Mutating a nanobody against a Legionella SCP domain-containing protein

The starting design was a 118-residue nanobody that lay against an SCP domain-containing protein from Legionella, mainly through its third complementarity-determining region (CDR3). Nothing was assayed: all structures and effects on binding were predicted by a model.

Target sequence: MEKIKIAVVAFFLMSLCQLTNAAQTNSRLETIDKANQKAILFYVNEYRAKHGLKPLKLDSLMSKEAAKHSRDMARHAIPFGHKNFDKRIHRIFAKIKQCQGGAENVAYNYKDGKDVVRNWLTSPGHRRNIVGNYNLTGIGLARDKKGKLYFTQIFLRTTNPVYQGKSLG

Starting nanobody: EVQLVESGGGLVQPGRSLTLSCAASGFTVSTSTNGWYRQAPGKQRELVAAISSGGTKYADSVKGRFTISRDNAKNSIYLQMNSLRPEDTALYYCAAYRNDEWSPWFYWGQGTQVTVSS

This is the structural model for those sequences.
Amino acid sequence: MEKIKIAVVAFFLMSLCQLTNAAQTNSRLETIDKANQKAILFYVNEYRAKHGLKPLKLDSLMSKEAAKHSRDMARHAIPFGHKNFDKRIHRIFAKIKQCQGGAENVAYNYKDGKDVVRNWLTSPGHRRNIVGNYNLTGIGLARDKKGKLYFTQIFLRTTNPVYQGKSLG
Amino acid sequence: EVQLVESGGGLVQPGRSLTLSCAASGFTVSTSTNGWYRQAPGKQRELVAAISSGGTKYADSVKGRFTISRDNAKNSIYLQMNSLRPEDTALYYCAAYRNDEWSPWFYWGQGTQVTVSS
Repeated sequence: MEKIKIAVVAFFLMSLCQLTNAAQTNSRLETIDKANQKAILFYVNEYRAKHGLKPLKLDSLMSKEAAKHSRDMARHAIPFGHKNFDKRIHRIFAKIKQCQGGAENVAYNYKDGKDVVRNWLTSPGHRRNIVGNYNLTGIGLARDKKGKLYFTQIFLRTTNPVYQGKSLG
Repeated sequence: EVQLVESGGGLVQPGRSLTLSCAASGFTVSTSTNGWYRQAPGKQRELVAAISSGGTKYADSVKGRFTISRDNAKNSIYLQMNSLRPEDTALYYCAAYRNDEWSPWFYWGQGTQVTVSS
């Protein structure tokens, strides 16, 4: 009875330790992914500023769409690329009024947010989106089972005064 | 940058015709899918007509009355609207998109109002 109770408590404590380690790992990865989101925004806006362009404002609804696409690619629910971009952008158009257009950049297997922006800037198509006539952006990351990063950035132009970045200036 | 500027909207009587025009810049209309969407008050924006290298497509409510076309030399997209009905009253948007596997984009203009009433 006493030895059985000690073994059950030890097994429960080891299981609790494994659960808290998993929670700490997930929290650390979320912190790193948030830092990478902020880094992408910073380096994109740094490049825009060097070219006389106004900064993009980060939008939470667009970032949710971008993160979902990165998760779908990372879990192989959808191929790496832009499949269903038309559906993603039209969901955004339905929620953010007076939009005139949008675009999307994706990337796979780059070290961090600085590295992915450097790579995008070497690609004429991706660079065109970064310097495009947009005022809002959403940025989302996800990891596959091997820890490799997937990145999605969505760009938007809206004339809706609610979303004009000038008022925060 | 991609821009789309609609024109040709106005107030017309039922049964009459109207031509909408869309001047495009920043891309070549022949290399994209182009379309017209409309939004009536309190309703969702709906596709009216589309044109691509693969042909044309129309909403059922406008088949036989509306014709989409484009003029590659003028880089422009048109909507000929015949036999107009009060139900065609809406803000009409020119749209363009290219499903580029590496750098896709979608745009539409600010719209031109069509009002069909007696």

Numbering is sequential along each chain and follows no antibody scheme. Binder Pro104, Phe106 and the framework residue Trp108 paired backbone to backbone with Glu104, Gly102 and Gln100 of a target strand, while resting against target helix residues Phe85, His90 and Phe93. Binder Glu1, Trp102, Ser103 and Tyr107 hydrogen-bonded to target Asn133, His82, Gly125 and Tyr134, respectively.

1. The W102G/P104V variant was predicted to bind more tightly than the starting design and became the incumbent, the best design so far. Binder Gly102 kept the backbone hydrogen bond to target His82 and added bonds to His126 and Val106. Binder Val104 retained proline's contacts, packed against target Glu104 and bonded through its backbone to Asn129. Glycine's flexibility and valine's free backbone NH may have favored strand pairing, though neither mutation was tested alone.

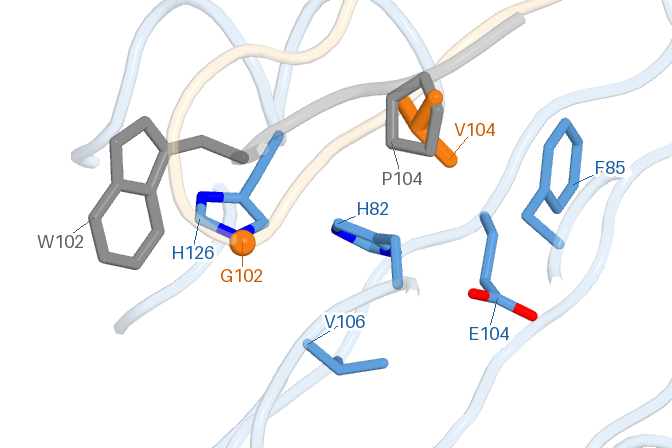
W102G and P104V, with old side chains in gray, new ones in orange, and target His82, Phe85, Glu104, Val106 and His126 in blue. In every panel, a dashed line is a polar contact in that particular model; the text counts only contacts that most of the models share.

2. The computed effect of S103T/W105P on binding was strongly negative. Binder Ser103 had touched target His82 and His126, and Trp105 target Ala103, but the variant could not be placed reliably. Proline may have distorted the paired segment.

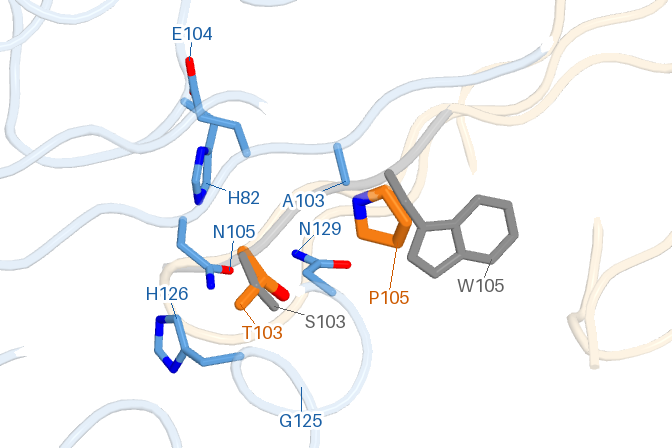
S103T and W105P near target His82, Ala103 and His126.

3. With Y97E/F106P, the binder was expected to bind far less tightly, and no dependable pose emerged. Binder Tyr97 had only grazed target Phe85, whereas Phe106 had paired with target Gly102. Proline, lacking a backbone NH, plausibly broke that pairing, although the new charge may also have mattered.

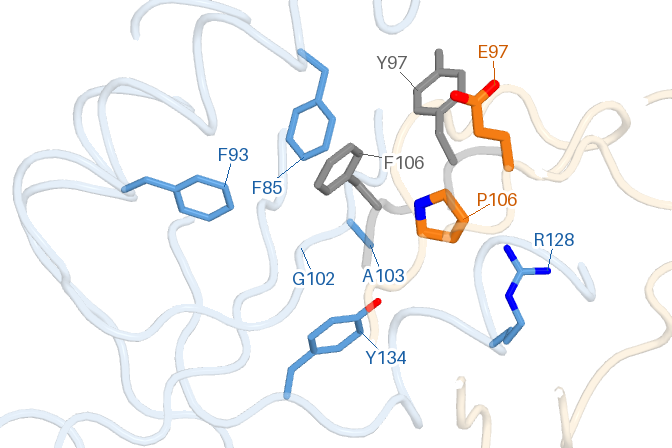
Y97E and F106P near target Phe85, Phe93 and Gly102.

4. The G102Y variant was predicted to bind about as well as the incumbent and was not retained. Tyrosine preserved glycine's backbone bonds and added packing against target Phe80, Gly81 and Val106. The position evidently had room for a ring but gained little from it.

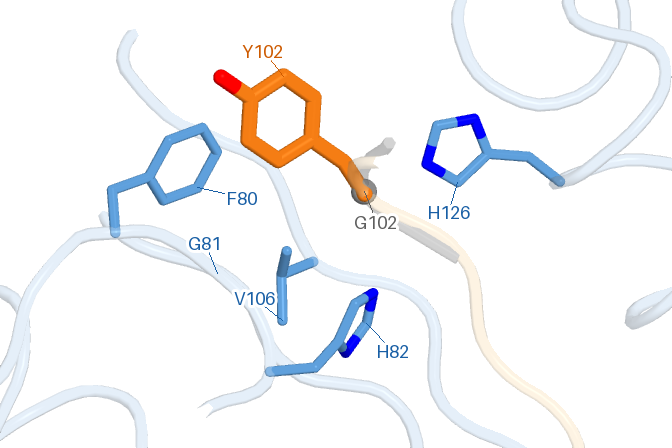
G102Y beside target Phe80, Gly81 and Val106.

5. The modelled effect of S103A was roughly neutral, so serine stayed. Alanine rested on target Gly125 and His126, and binder Asp100 gained a salt bridge to target Arg128. Backbone bonds from binder positions 103 and 102 to target His82 and Val106, respectively, disappeared, perhaps offsetting the gains.

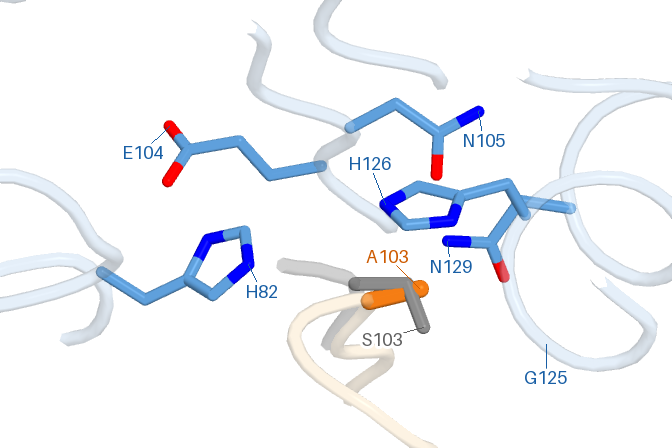
S103A beside target His82, Gly125 and His126.

6. With N99E, the binder was expected to bind more tightly, and this variant became the incumbent. Asparagine had scarcely reached target His82, whereas the longer glutamate packed against it; binder Ser103 also regained contact with target Gly125. Both reach and negative charge may have suited the histidine, which can be protonated.

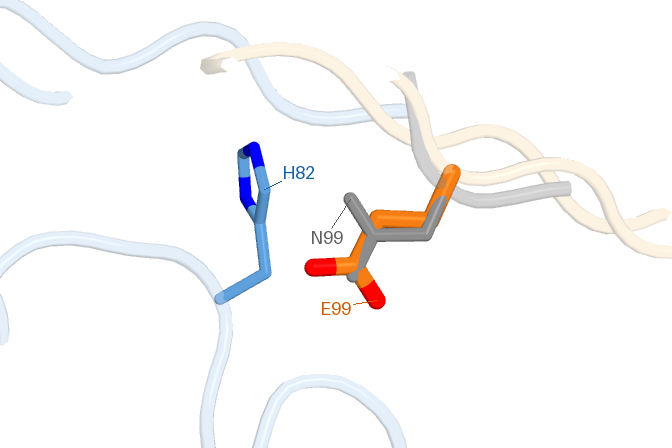
N99E beside target His82.

7. The R98L/G102H/Y107I variant was predicted to bind less tightly than the incumbent. Binder Leu98 only brushed target Arg128, and His102 added contact with target Phe80. Binder Ile107 lost tyrosine's packing and hydrogen bond with target Tyr134, a possible cost that could not be separated from the other changes.

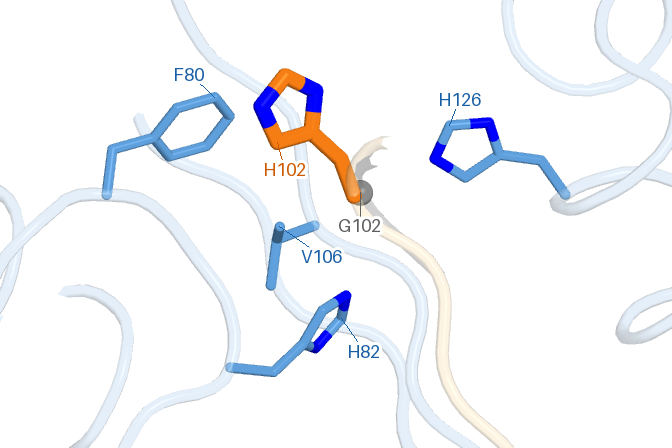
G102H beside target Phe80, His82, Val106 and His126.

8. The computed effect of E99Q/V104Y/F106S was strongly negative. Binder Gln99 still met target His82, Tyr104 kept its backbone bonds but lost packing against target Glu104, and Ser106 added a hydrogen bond to target Gly102. Excess bulk at binder position 104 and loss of the ring at 106 were plausible causes.

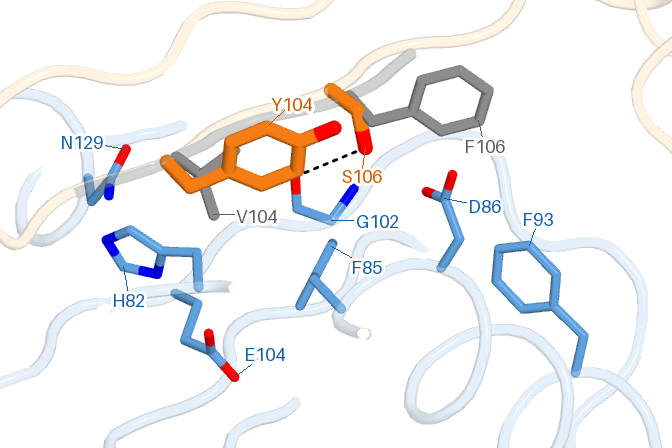
V104Y and F106S near target Phe85, Gly102 and Glu104.

9. With S103T/W105D, the binder was expected to bind less tightly. Binder Thr103 kept serine's contacts, and Asp105 still lay against target Ala103. The contacts did not explain the decline, although a carboxylate is generally a poor partner for a nonpolar surface.

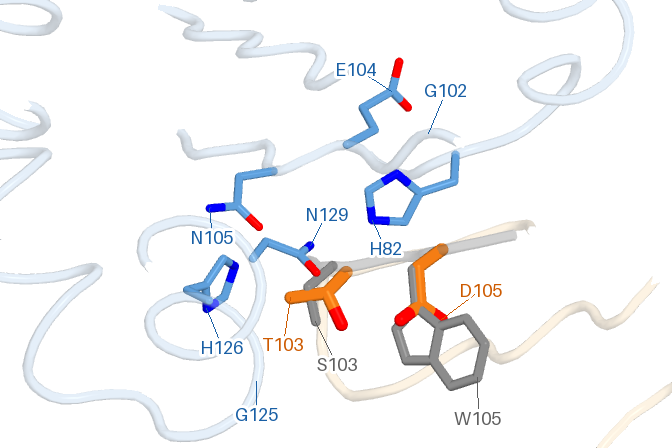
S103T and W105D near target His82, Gly125, His126 and Asn129.

10. The D100W/G102Q/S103L variant was predicted to bind far less tightly and had no reliable pose. Each mutation enlarged a residue near target His82 and the helix bearing Gly125 and His126. Crowding was possible, though binder position 102 had accepted tyrosine alone.

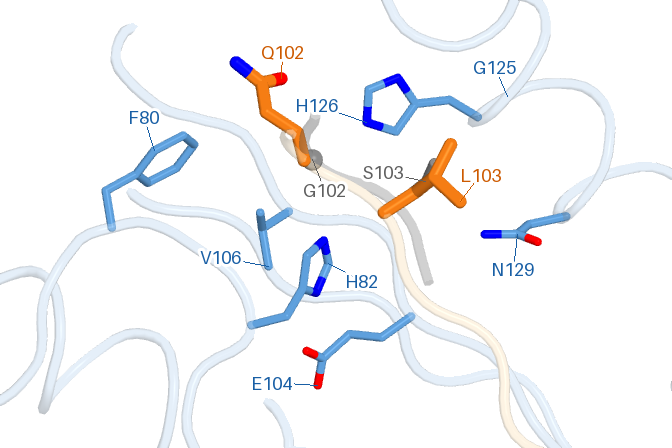
G102Q and S103L near target His82, Gly125 and His126.

11. The modelled effect of E99Q/F106S was negative, although the respective contacts with target His82 and Gly102 persisted. The decline was smaller than in variant 8, which differed only by V104Y, suggesting that tyrosine had imposed its own penalty there.

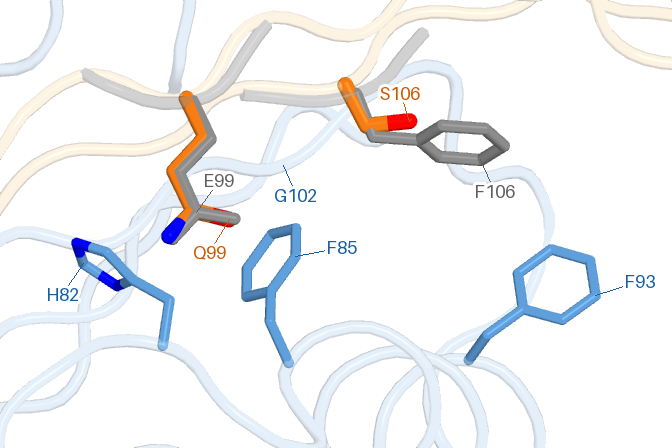
E99Q and F106S near target His82, Phe85, Phe93 and Gly102.

12. With F106Q, the binder was expected to bind less tightly. Backbone pairing with target Gly102 survived, so no lost contact accounted for the result. Phenylalanine probably suited the neighborhood of target Phe85 and Phe93 better than a polar amide did.

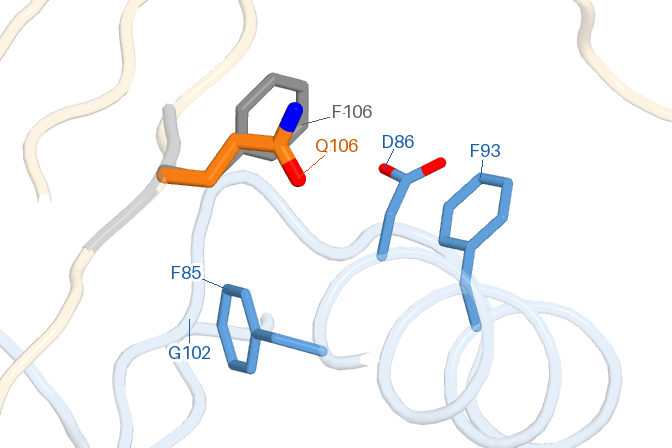
F106Q beside target Phe85, Phe93 and Gly102.

13. The W105S variant was predicted to bind less tightly than the incumbent. Tryptophan had packed against target Ala103, whereas serine only skimmed that area, and binder Tyr107 lost its packing with target Tyr134. A new contact between binder Arg98 and target Arg128 apparently did not compensate for the missing ring.

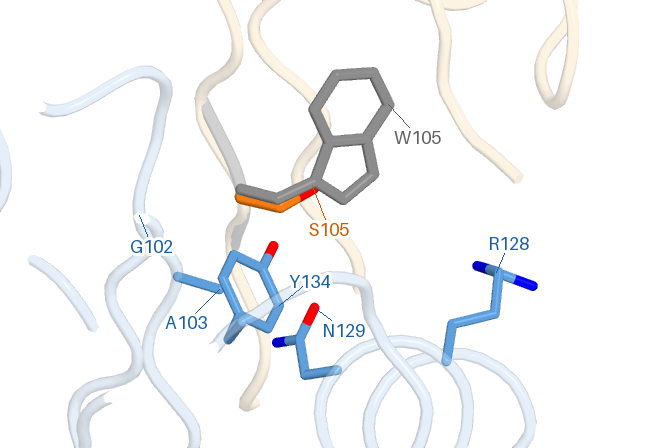
W105S beside target Ala103, Arg128 and Tyr134.

14. The computed effect of V104R/W105Q/F106Y was strongly negative. Binder Tyr106 gained contacts with target Phe85, Ile89 and His90, and Gln105 exchanged target Ala103 for Arg128 and Asn129. However, binder Arg104 lacked valine's packing against target Glu104, and Tyr107 let go of target Tyr134. New helix contacts seemed a poor substitute for the original fit.

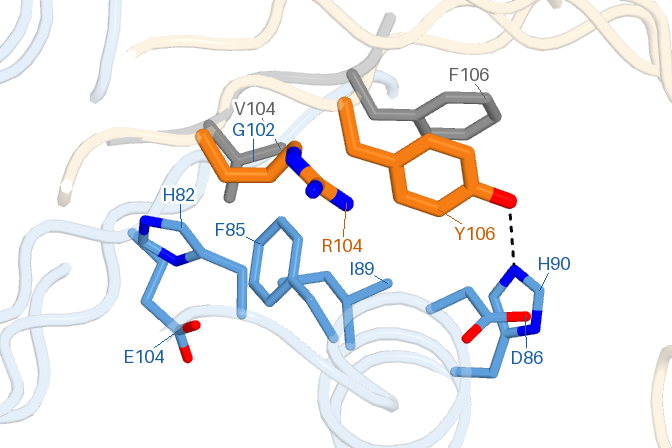
V104R and F106Y near target Phe85, Ile89, His90 and Glu104.

15. With R98M/S103Y/V104Q, the binder was expected to bind far less tightly, and its placement was uncertain. Binder Arg98 had held no stable contact, so likelier causes were a bulky Tyr103 against target Gly125 and His126, or a polar Gln104 against target Phe85.

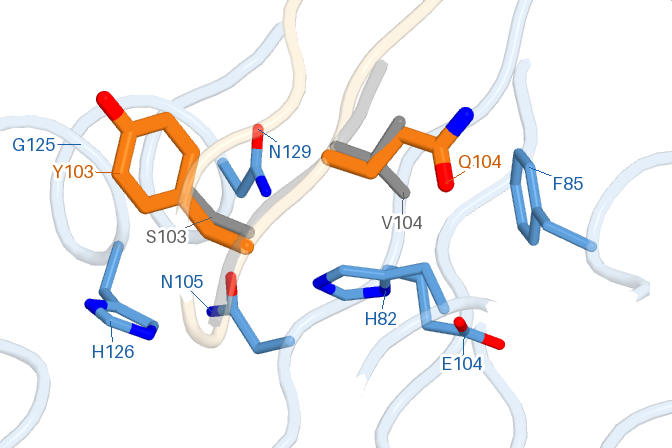
S103Y and V104Q near target Phe85, Gly125 and His126.

16. The R98Q/W105Y/Y107I variant was predicted to bind more tightly and became the incumbent. Binder Tyr105 reached target Arg128 as well as Ala103, while Gln98 removed a positive charge near that arginine. Binder Ile107 gave up a hydrogen bond but packed against target Gly101 and Tyr134, unlike in variant 7. Framework Glu1, Val2 and Trp108 gained contacts with target Asn133, Arg128 and Gly101, respectively. Broader packing and reduced repulsion may both have helped, but no single mutation could be credited.

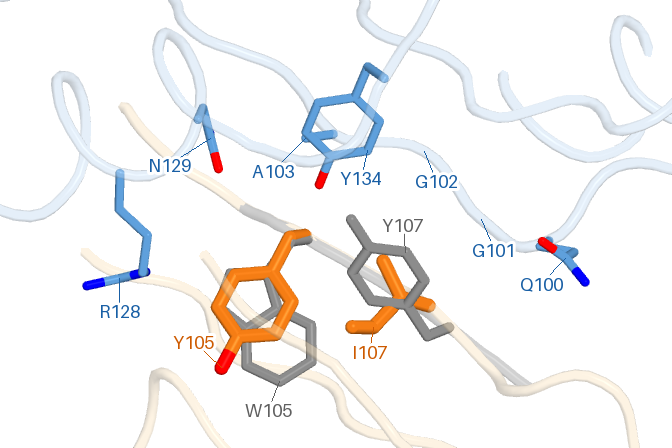
W105Y and Y107I near target Gly101, Ala103, Arg128 and Tyr134.

17. The modelled effect of V104S was strongly negative. Serine hydrogen-bonded to target His82 but lost valine's contacts with target Phe85, Glu104 and Asn129, including the backbone pairing, and the pose shifted. This lone mutation suggested that valine's branched, nonpolar side chain held the segment in register.

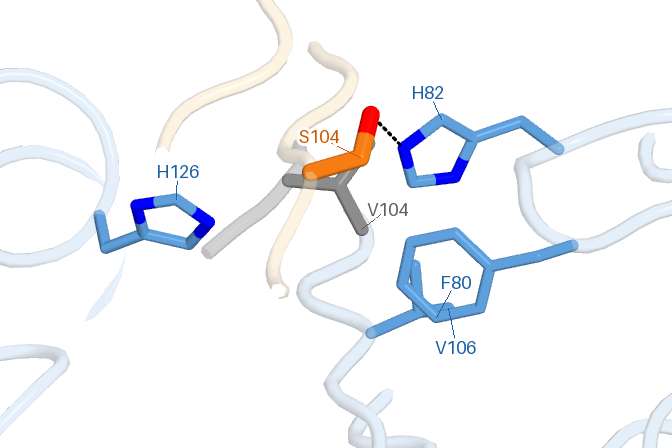
V104S, with the old binder laid onto the new pose, near target Phe80, His82, Val106 and His126.

18. With V104Q/Y105L/F106V, the binder was expected to bind far less tightly, and no credible pose was found. The mutations replaced consecutive side chains along target Gly102 to Glu104. Losing binder Val104 may have contributed, as variant 17 suggested, but both neighboring rings were removed too.

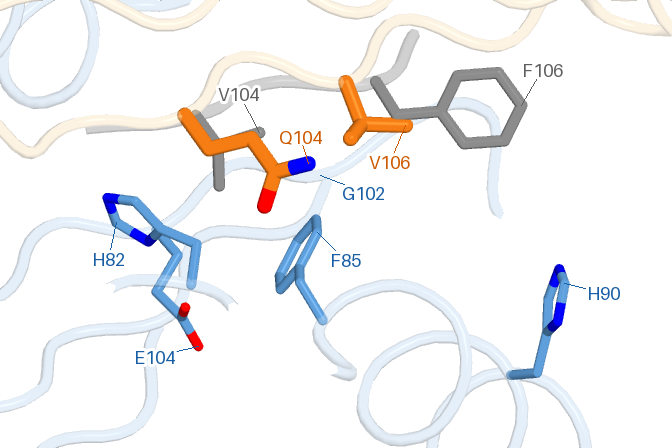
V104Q and F106V near target Phe85, His90, Gly102 and Glu104.

The best design overall was variant 16, carrying R98Q, N99E, W102G, P104V, W105Y and Y107I. It was predicted to bind far more tightly than the starting design, with moderate confidence in the modelled interface.

Final nanobody: EVQLVESGGGLVQPGRSLTLSCAASGFTVSTSTNGWYRQAPGKQRELVAAISSGGTKYADSVKGRFTISRDNAKNSIYLQMNSLRPEDTALYYCAAYQEDEGSVYFIWGQGTQVTVSS

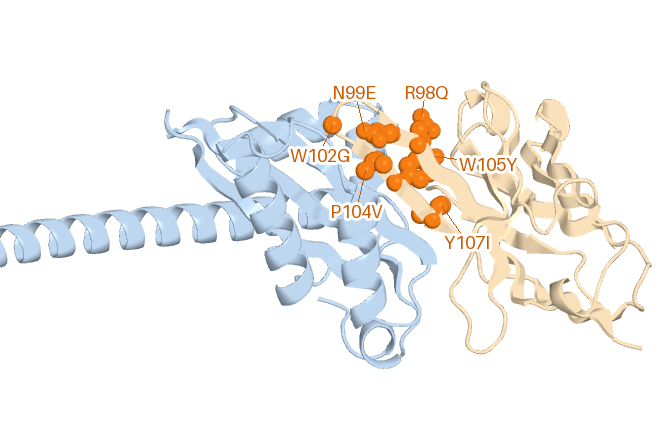
The final complex, with the target in pale blue, the binder in pale orange and side chains differing from the start as orange spheres.

The predictions favored a binder whose positions 102, 104, 106 and 108 paired through the backbone with the target strand from Val106 to Gln100. Along this segment they favored valine at 104 against target His82 and Phe85, an aromatic residue at 105 over target Ala103, and phenylalanine at 106. Binder Trp108, never varied, packed against target Phe93. Position 102 accepted glycine or tyrosine, 103 a small serine or alanine, and 107 tyrosine or, in the context of variant 16, isoleucine against target Tyr134. At the edge, the predictions favored binder Glu99 beside target His82, and the final design paired binder Asp100 with target Arg128. They disfavored polar or bulky replacements for binder Val104, serine at 105 and glutamine at 106. On the evidence of combined mutations only, they also argued against bulk at 103 and proline at 105 or 106.